# Mutations in a minibinder designed against a metal-sensitive transcriptional regulator

The target is a metal-sensitive transcriptional regulator from Bacteria candidate phyla.

Target sequence: MNTQHQKLLINRLHRLEGQLKGVEKMVNENKYCVDIITQSLAIQKSLQSFNQTLLENHLTEHVAHQYRNRKDKQATAELLKIYKLSRS

Starting binder sequence: SIAERLRERIENAERGRRAARKLYREQVRKARERGQSTSDLDQFFGQVDQIYDRIIARLKRRLAAQ

Predicted structure:
Amino acid sequence: MNTQHQKLLINRLHRLEGQLKGVEKMVNENKYCVDIITQSLAIQKSLQSFNQTLLENHLTEHVAHQYRNRKDKQATAELLKIYKLSRS
Amino acid sequence: SIAERLRERIENAERGRRAARKLYREQVRKARERGQSTSDLDQFFGQVDQIYDRIIARLKRRLAAQ
């Protein structure tokens, strides 16, 4: 993973930290349940987007390395593992 | 050469996409045999296919600039 991709991922994590602190504040202030749930679901979607970015980076790196070393079976097994983790 | 490396990466990406599509078809077959929905399979492997499309498009643009 190059430095630019790492920086983008870290920036997304900083945004998620702020969103979680926002939810904590809403709970402490006894905000309306639906408003808290809405924010919590936004955080869930942001994490899903973060995971999609990680998957794209993984496949991009696999494409680059594979032209030197063909490991199709390993790559397929990794995809299946990621799929099984994502549906749980 | 740069162009040769880019062509090899495009071939690897195409092959990776084909392998992912084969895995998808195998998993769909298994899900249908078990009477299970394929919705999660469709969504995940759709994302994988779109990612390969983006990778291939970027590589082809770089090759054309050579």

All structures and binding effects described here are computational predictions, and none was measured experimentally.

(1) With R5L and R15N in its first helix, the binder is predicted to bind about as well as the starting design, which remains the reference. Position 5 makes no stable contact with the target as either arginine or leucine. Binder R15 forms a salt bridge with target D72, and the shorter, neutral asparagine gives it up. The unchanged result suggests that this charge pair contributes little.

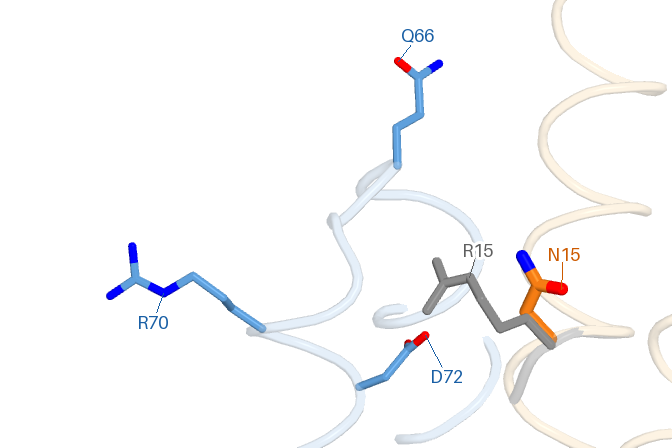
Binder mutation R15N, with the old side chain in gray, the new one in orange, and target Q66, R70 and D72 in blue. In every panel, a dashed line is a polar contact in that particular model; only those that persist from model to model count as bonds in the text.

(2) L23M in helix 1 and Y52F in helix 2 give a design that is predicted to bind worse. Methionine still rests on target T76 and L80, and phenylalanine, which lacks the tyrosine hydroxyl, still meets target L59. Elsewhere, binder N12 loses its hydrogen bond to the backbone of target V63. A small shift in fit may be responsible, but the contacts at the mutated positions do not explain the result.

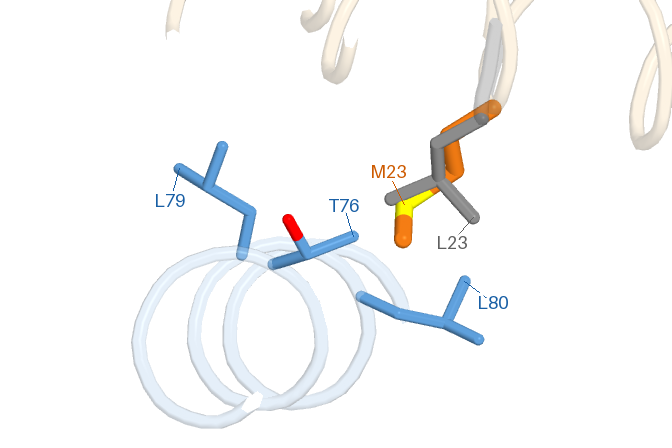
Binder mutation L23M beside target T76, L79 and L80.

(3) Q47K and R58H, both in helix 2, leave predicted binding about level, and neither is kept. Binder Q47 lies against target Q52, which the lysine only grazes. Histidine at 58 loses the arginine's salt bridge to target E56 and finds no other partner. Neither original interaction appears essential, perhaps in part because binder R54 also pairs with E56 in the reference.

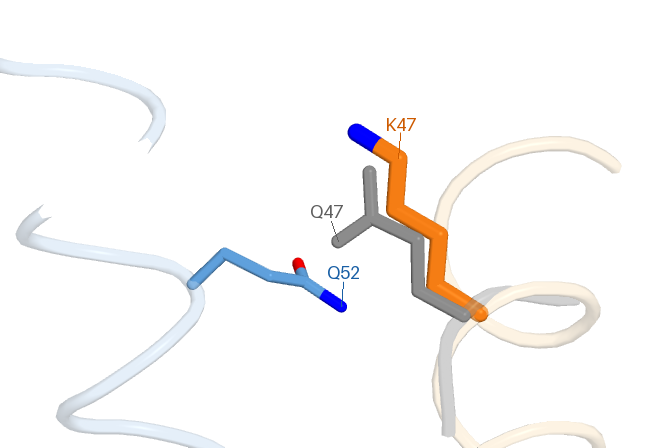
Binder mutation Q47K beside target Q52.

(4) The design carrying R5K and R58E is predicted to bind much like the reference, which stays in place. Position 5 again has no lasting target contact. Glutamate at 58 reverses the charge and removes the salt bridge to target E56. Tolerance of even an acidic residue here supports the view that binder R58 is peripheral.

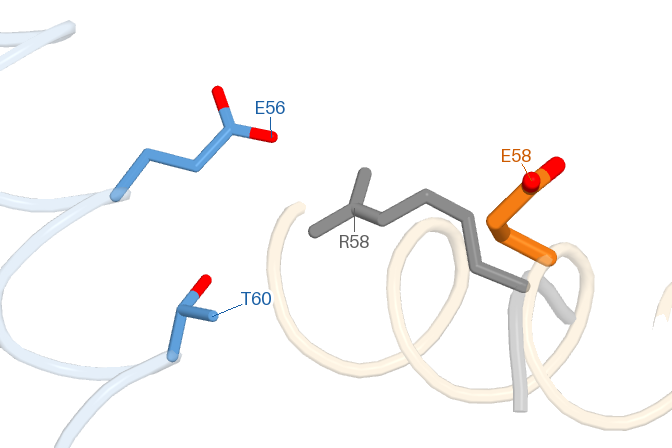
Binder mutation R58E with target E56 and T60.

(5) When R9N in helix 1 is combined with L41A in helix 2, the modelled interface improves. Binder R9 only brushes target V63 and A64, whereas asparagine settles against V63. Alanine keeps the leucine's contact with target Y83, while binder Q27 now also reaches Y83 and binder L23 reaches target L79. The smaller side chains may let the helices sit closer to the target, although neither mutation can be credited alone. Both are carried forward in the new reference.

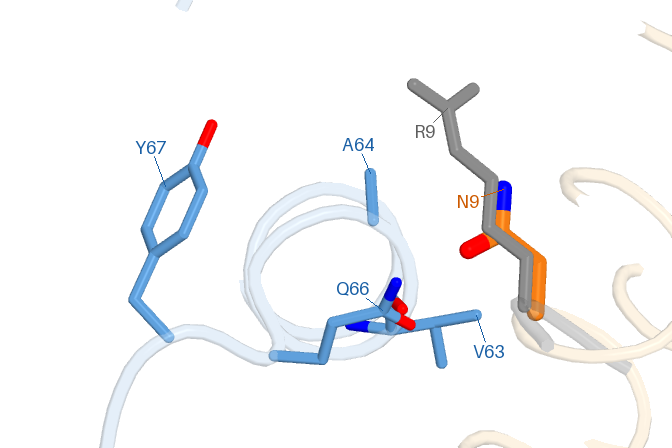
Binder mutation R9N with target V63, A64, Q66 and Y67.

(6) Adding R15K and I51V makes the modelled interface deteriorate. Lysine keeps the positive charge but not the salt bridge to target D72. Binder I51 covers target L55, E56 and L59; valine, one carbon smaller, no longer reaches L55, and binder F44 loses that residue too. Since the D72 bridge appears dispensable in design 1, thinner hydrophobic packing around position 51 is the likelier cause.

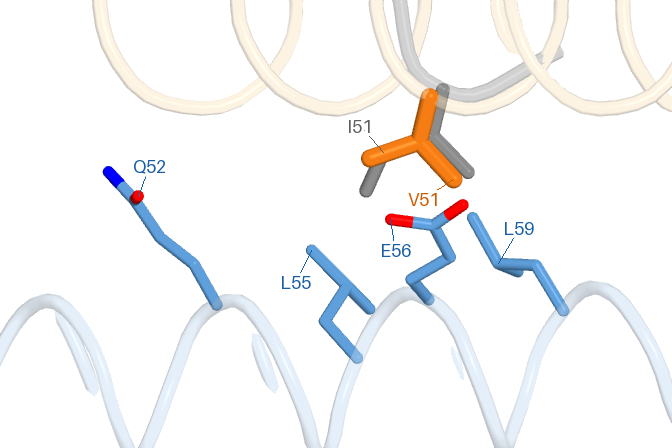
Binder mutation I51V with target Q52, L55, E56 and L59.

(7) A design with A13F and R54E is predicted to bind worse than the reference. Binder A13 fits against target V63, while the bulky phenylalanine lies on T60 and A64 instead. Glutamate at 54 cannot pair with target E56, and the bridge from binder R58 disappears as well. Binder I55 also leaves target L59, although binder R15 gains target Y67. Crowding near V63 and loss of charge pairing at E56 are both plausible causes.

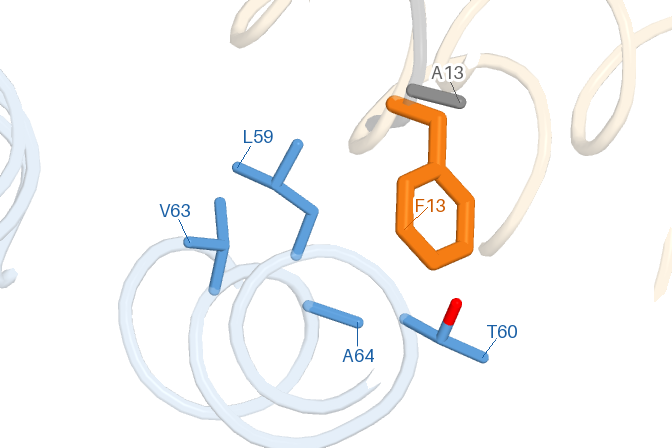
Binder mutation A13F with target L59, T60, V63 and A64.

(8) F44R and I51R place two arginines in helix 2, and the design is predicted to bind far worse. In the reference, binder F44 sits among target L55, L79, I82 and Y83, and binder I51 lies across target L55, E56 and L59. The variant cannot be placed reliably on the target, so its contacts are unknown. Burying charged groups against this largely nonpolar surface would be costly, which probably accounts for the result.

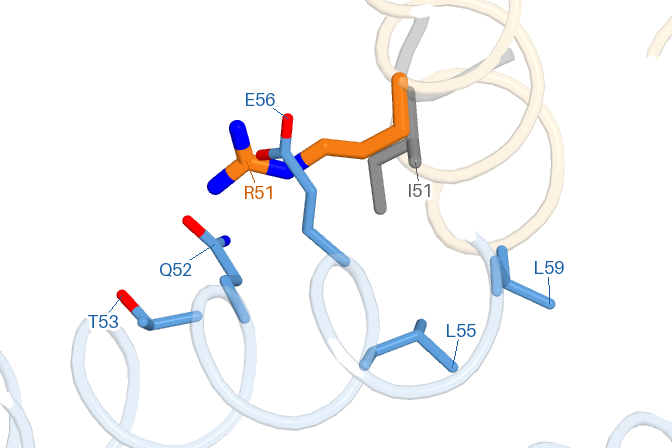
Binder mutation I51R, overlaid on the reference pose, with target Q52, T53, L55, E56 and L59.

(9) With A41E and Y52V, the modelled interface deteriorates sharply. Glutamate retains the alanine's contact with target Y83 and adds a hydrogen bond to it, but valine loses the tyrosine's contact with target L59. Binder A13, Q27 and D40 separate from target V63, L80 and R87, respectively, while binder F44 gains target S86 and binder V48 gains target L59. Such scattered changes suggest a shifted fit that the new hydrogen bond does not offset.

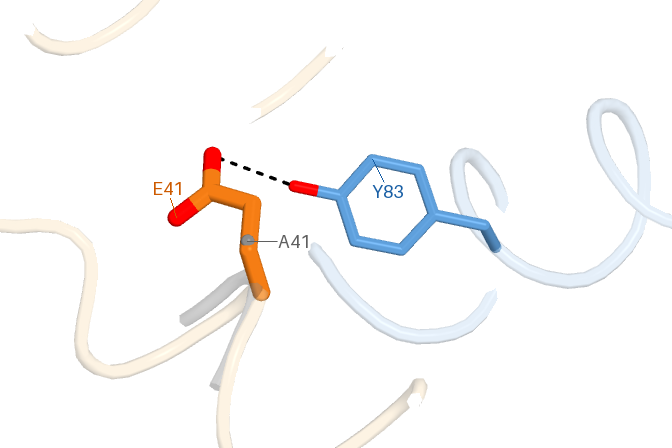
Binder mutation A41E beside target Y83.

(10) Binder mutations N9P and L59M produce no clear change in predicted binding and are not retained. Proline only skims target V63, where asparagine makes fuller contact, and binder position 59 stays at the fringe of V63 with either side chain. Binder F44 loses target L55, while binder R15 meets target Y67 and the like-charged R70. Proline usually disturbs a helix, and the contacts do not show why it is tolerated here.

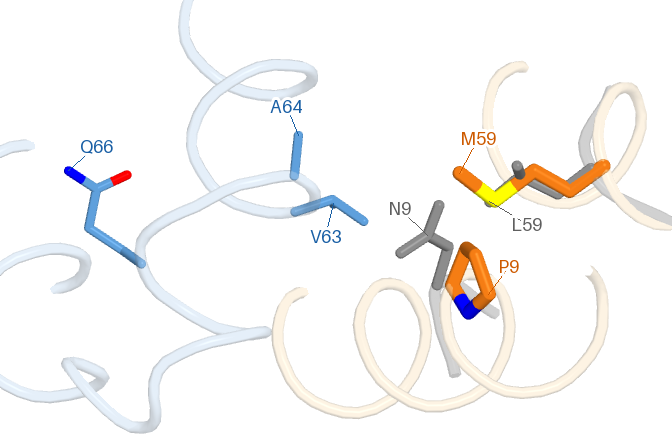
Binder mutations N9P and L59M with target V63, A64 and Q66.

(11) E8F and A41W introduce an aromatic side chain into each helix, and predicted binding becomes far worse. Position 8, previously free of the target, now touches target Y67. Tryptophan extends the contact at 41 from target Y83 to L80, and binder D40 gains Y83 and a salt bridge to target R87. However, binder Q27 and F45 both lose Y83, and binder L23 loses target L79. The large indole may displace its neighbours from the target, though a cost from E8F cannot be excluded.

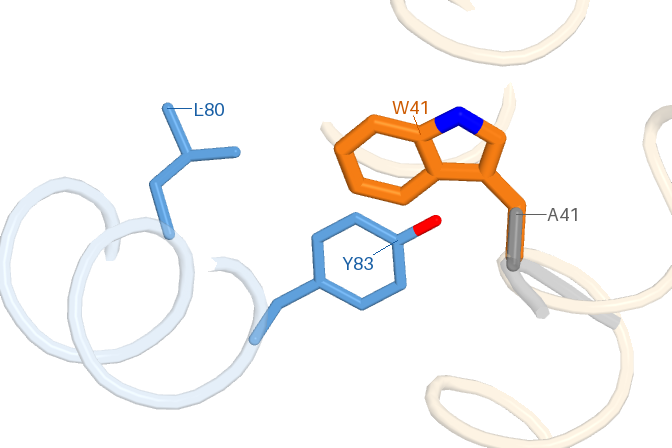
Binder mutation A41W with target L80 and Y83.

(12) The pair Y52W and I55F is predicted to bind worse. Tryptophan keeps target L59 and extends to V63. Binder I55 spans target L59, T60 and V63, but phenylalanine holds only T60. Binder A13, Q27 and R58 also lose their respective contacts with target V63, L80 and E56, although the backbone of binder A41 gains a hydrogen bond to target Y83. Together, the larger rings seem to fit this part of the surface poorly.

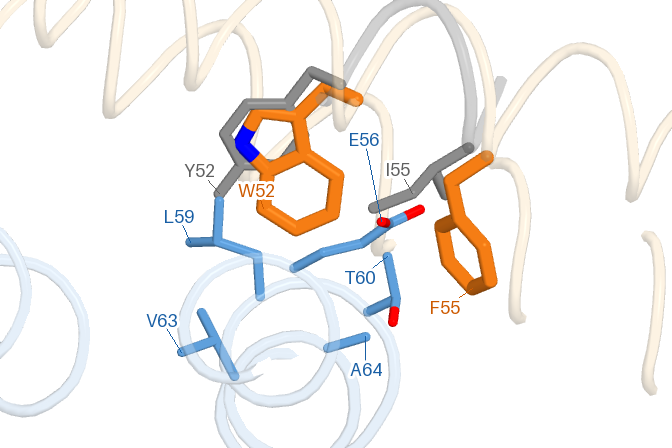
Binder mutations I55F and Y52W with target E56, L59, T60, V63 and A64.

(13) F45L and R54L, both in helix 2, cause a large deterioration of the modelled interface. Binder F45 leans on target Y83 and binder R54 pairs with target E56, whereas neither leucine holds a stable contact. Binder L23, Q27 and I55 also come away from target T76, L80 and T60, respectively, while binder N12 gains target Q66. Leucine offers neither the reach of the ring nor the charge of arginine, and either loss could matter.

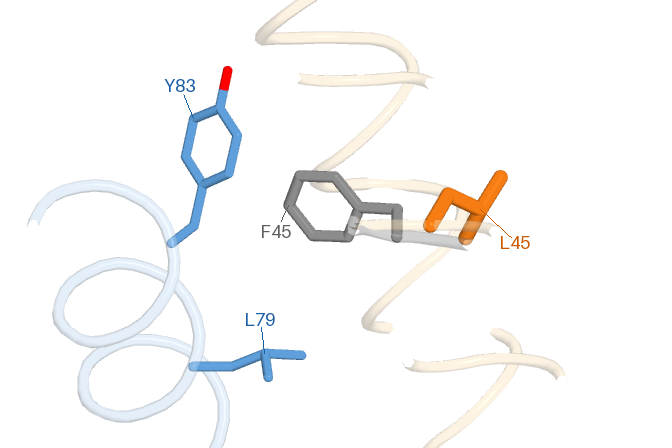
Binder mutation F45L with target L79 and Y83.

(14) Introducing A20V and F44I yields a design predicted to bind worse. Position 20 remains marginal, with alanine just reaching target L79 and valine just reaching T76 and L79. Isoleucine at 44 keeps target Y83 and adds S86, but gives up the phenylalanine's contacts with L55, L79 and I82. Binder L23 also loses target L79, while binder R58 gains a hydrogen bond to target T60. The branched side chain probably cannot span the hydrophobic patch as the ring does.

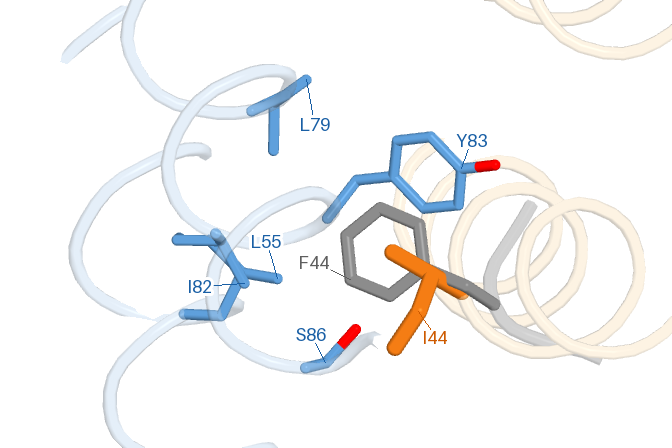
Binder mutation F44I with target L55, L79, I82, Y83 and S86.

(15) With E14K in helix 1 and I51M in helix 2, the design is predicted to bind better. Position 14 has no stable target contact before or after. Methionine preserves the isoleucine's contacts with target L55, E56 and L59 and extends to Q52. Binder Q47 gains a hydrogen bond to target Q52, although binder L23 loses target L79. The longer, flexible, nonpolar side chain plausibly fills this site better, but an effect of E14K is not ruled out. This design becomes the reference.

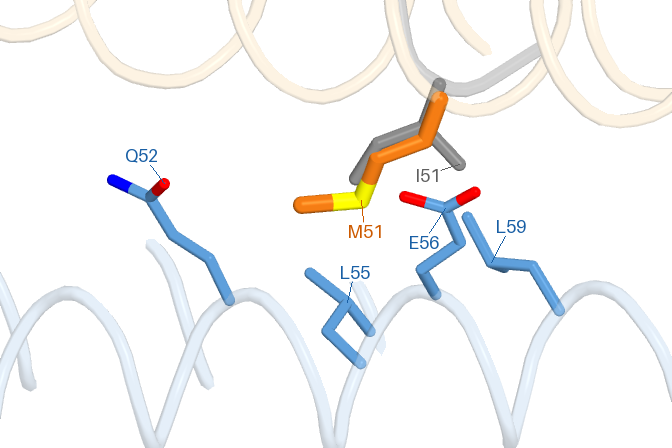
Binder mutation I51M with target Q52, L55, E56 and L59.

(16) After F45I and R58K are added, the modelled interface deteriorates. Isoleucine loses the phenylalanine's contact with target Y83, and lysine does not maintain the salt bridge to target E56. Binder F44 loses target L55, while binder L23 regains target L79 and binder R34 moves away from the like-charged target R87. Because replacing R58 is tolerated in designs 3 and 4, loss of the ring at 45 is the more probable cause, consistent with design 13.

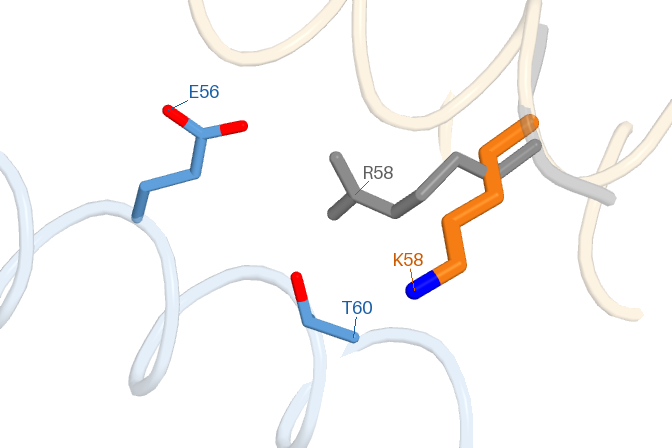
Binder mutation R58K with target E56 and T60.

(17) The combination of G16F and M51R is predicted to bind far worse. Binder G16 has no stable target contact, whereas phenylalanine reaches target H62, V63, D72 and A75. Arginine at 51 stays against target E56 and L59 and forms a salt bridge with E56, but loses Q52 and L55. Binder F44 also loses target L55, and binder Q47 its hydrogen bond to target Q52. The charge probably suits this site poorly, as in design 8, and the ring at 16 may also disturb the fit.

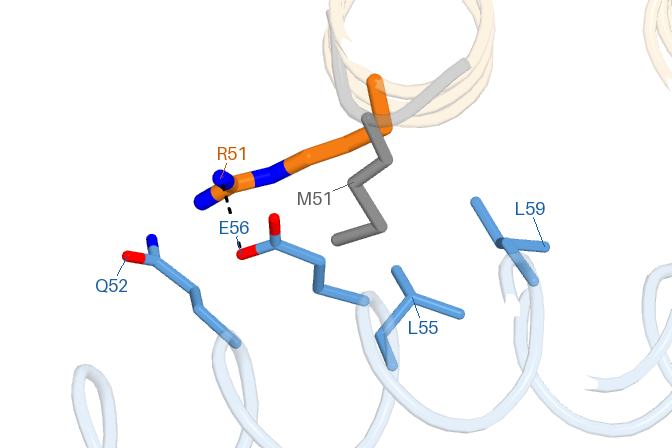
Binder mutation M51R with target Q52, L55, E56 and L59.

The best design overall is design 15, which carries R9N, E14K, L41A and I51M. It is predicted to bind far better than the starting design, and its interface is modelled with confidence.

Final binder sequence: SIAERLRENIENAKRGRRAARKLYREQVRKARERGQSTSDADQFFGQVDQMYDRIIARLKRRLAAQ

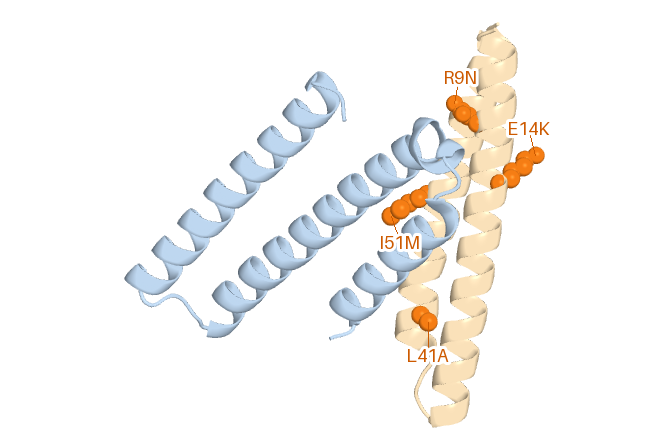
The final complex, with the target in pale blue, the binder in pale orange, and side chains that differ from the start as orange spheres.

The predictions favor a binder whose second helix closely covers the largely hydrophobic surface formed by target L55, L59, V63, L79, I82 and Y83. Because mutations come in pairs, the preference at each position is an inference. The favored binder core has phenylalanines at 44 and 45, methionine at 51, tyrosine at 52 and isoleucine at 55, alongside the unvaried V48. Small residues appear to suit binder positions 41 and 13, which face target Y83 and V63, respectively. In helix 1, binder N9 and N12 add to the cover of V63, while binder L23 and Q27 meet target L80.

Among polar interactions, the predictions favor keeping binder R54 opposite target E56, whereas the salt bridges from binder R15 and R58 appear dispensable. They disfavor arginine at binder positions 44 and 51, aliphatic replacements for the rings at 44, 45 and 52, and added bulk at 13, 16, 41, 52 and 55. In these models, a new hydrogen bond or salt bridge does not make up for disrupted hydrophobic packing at the core.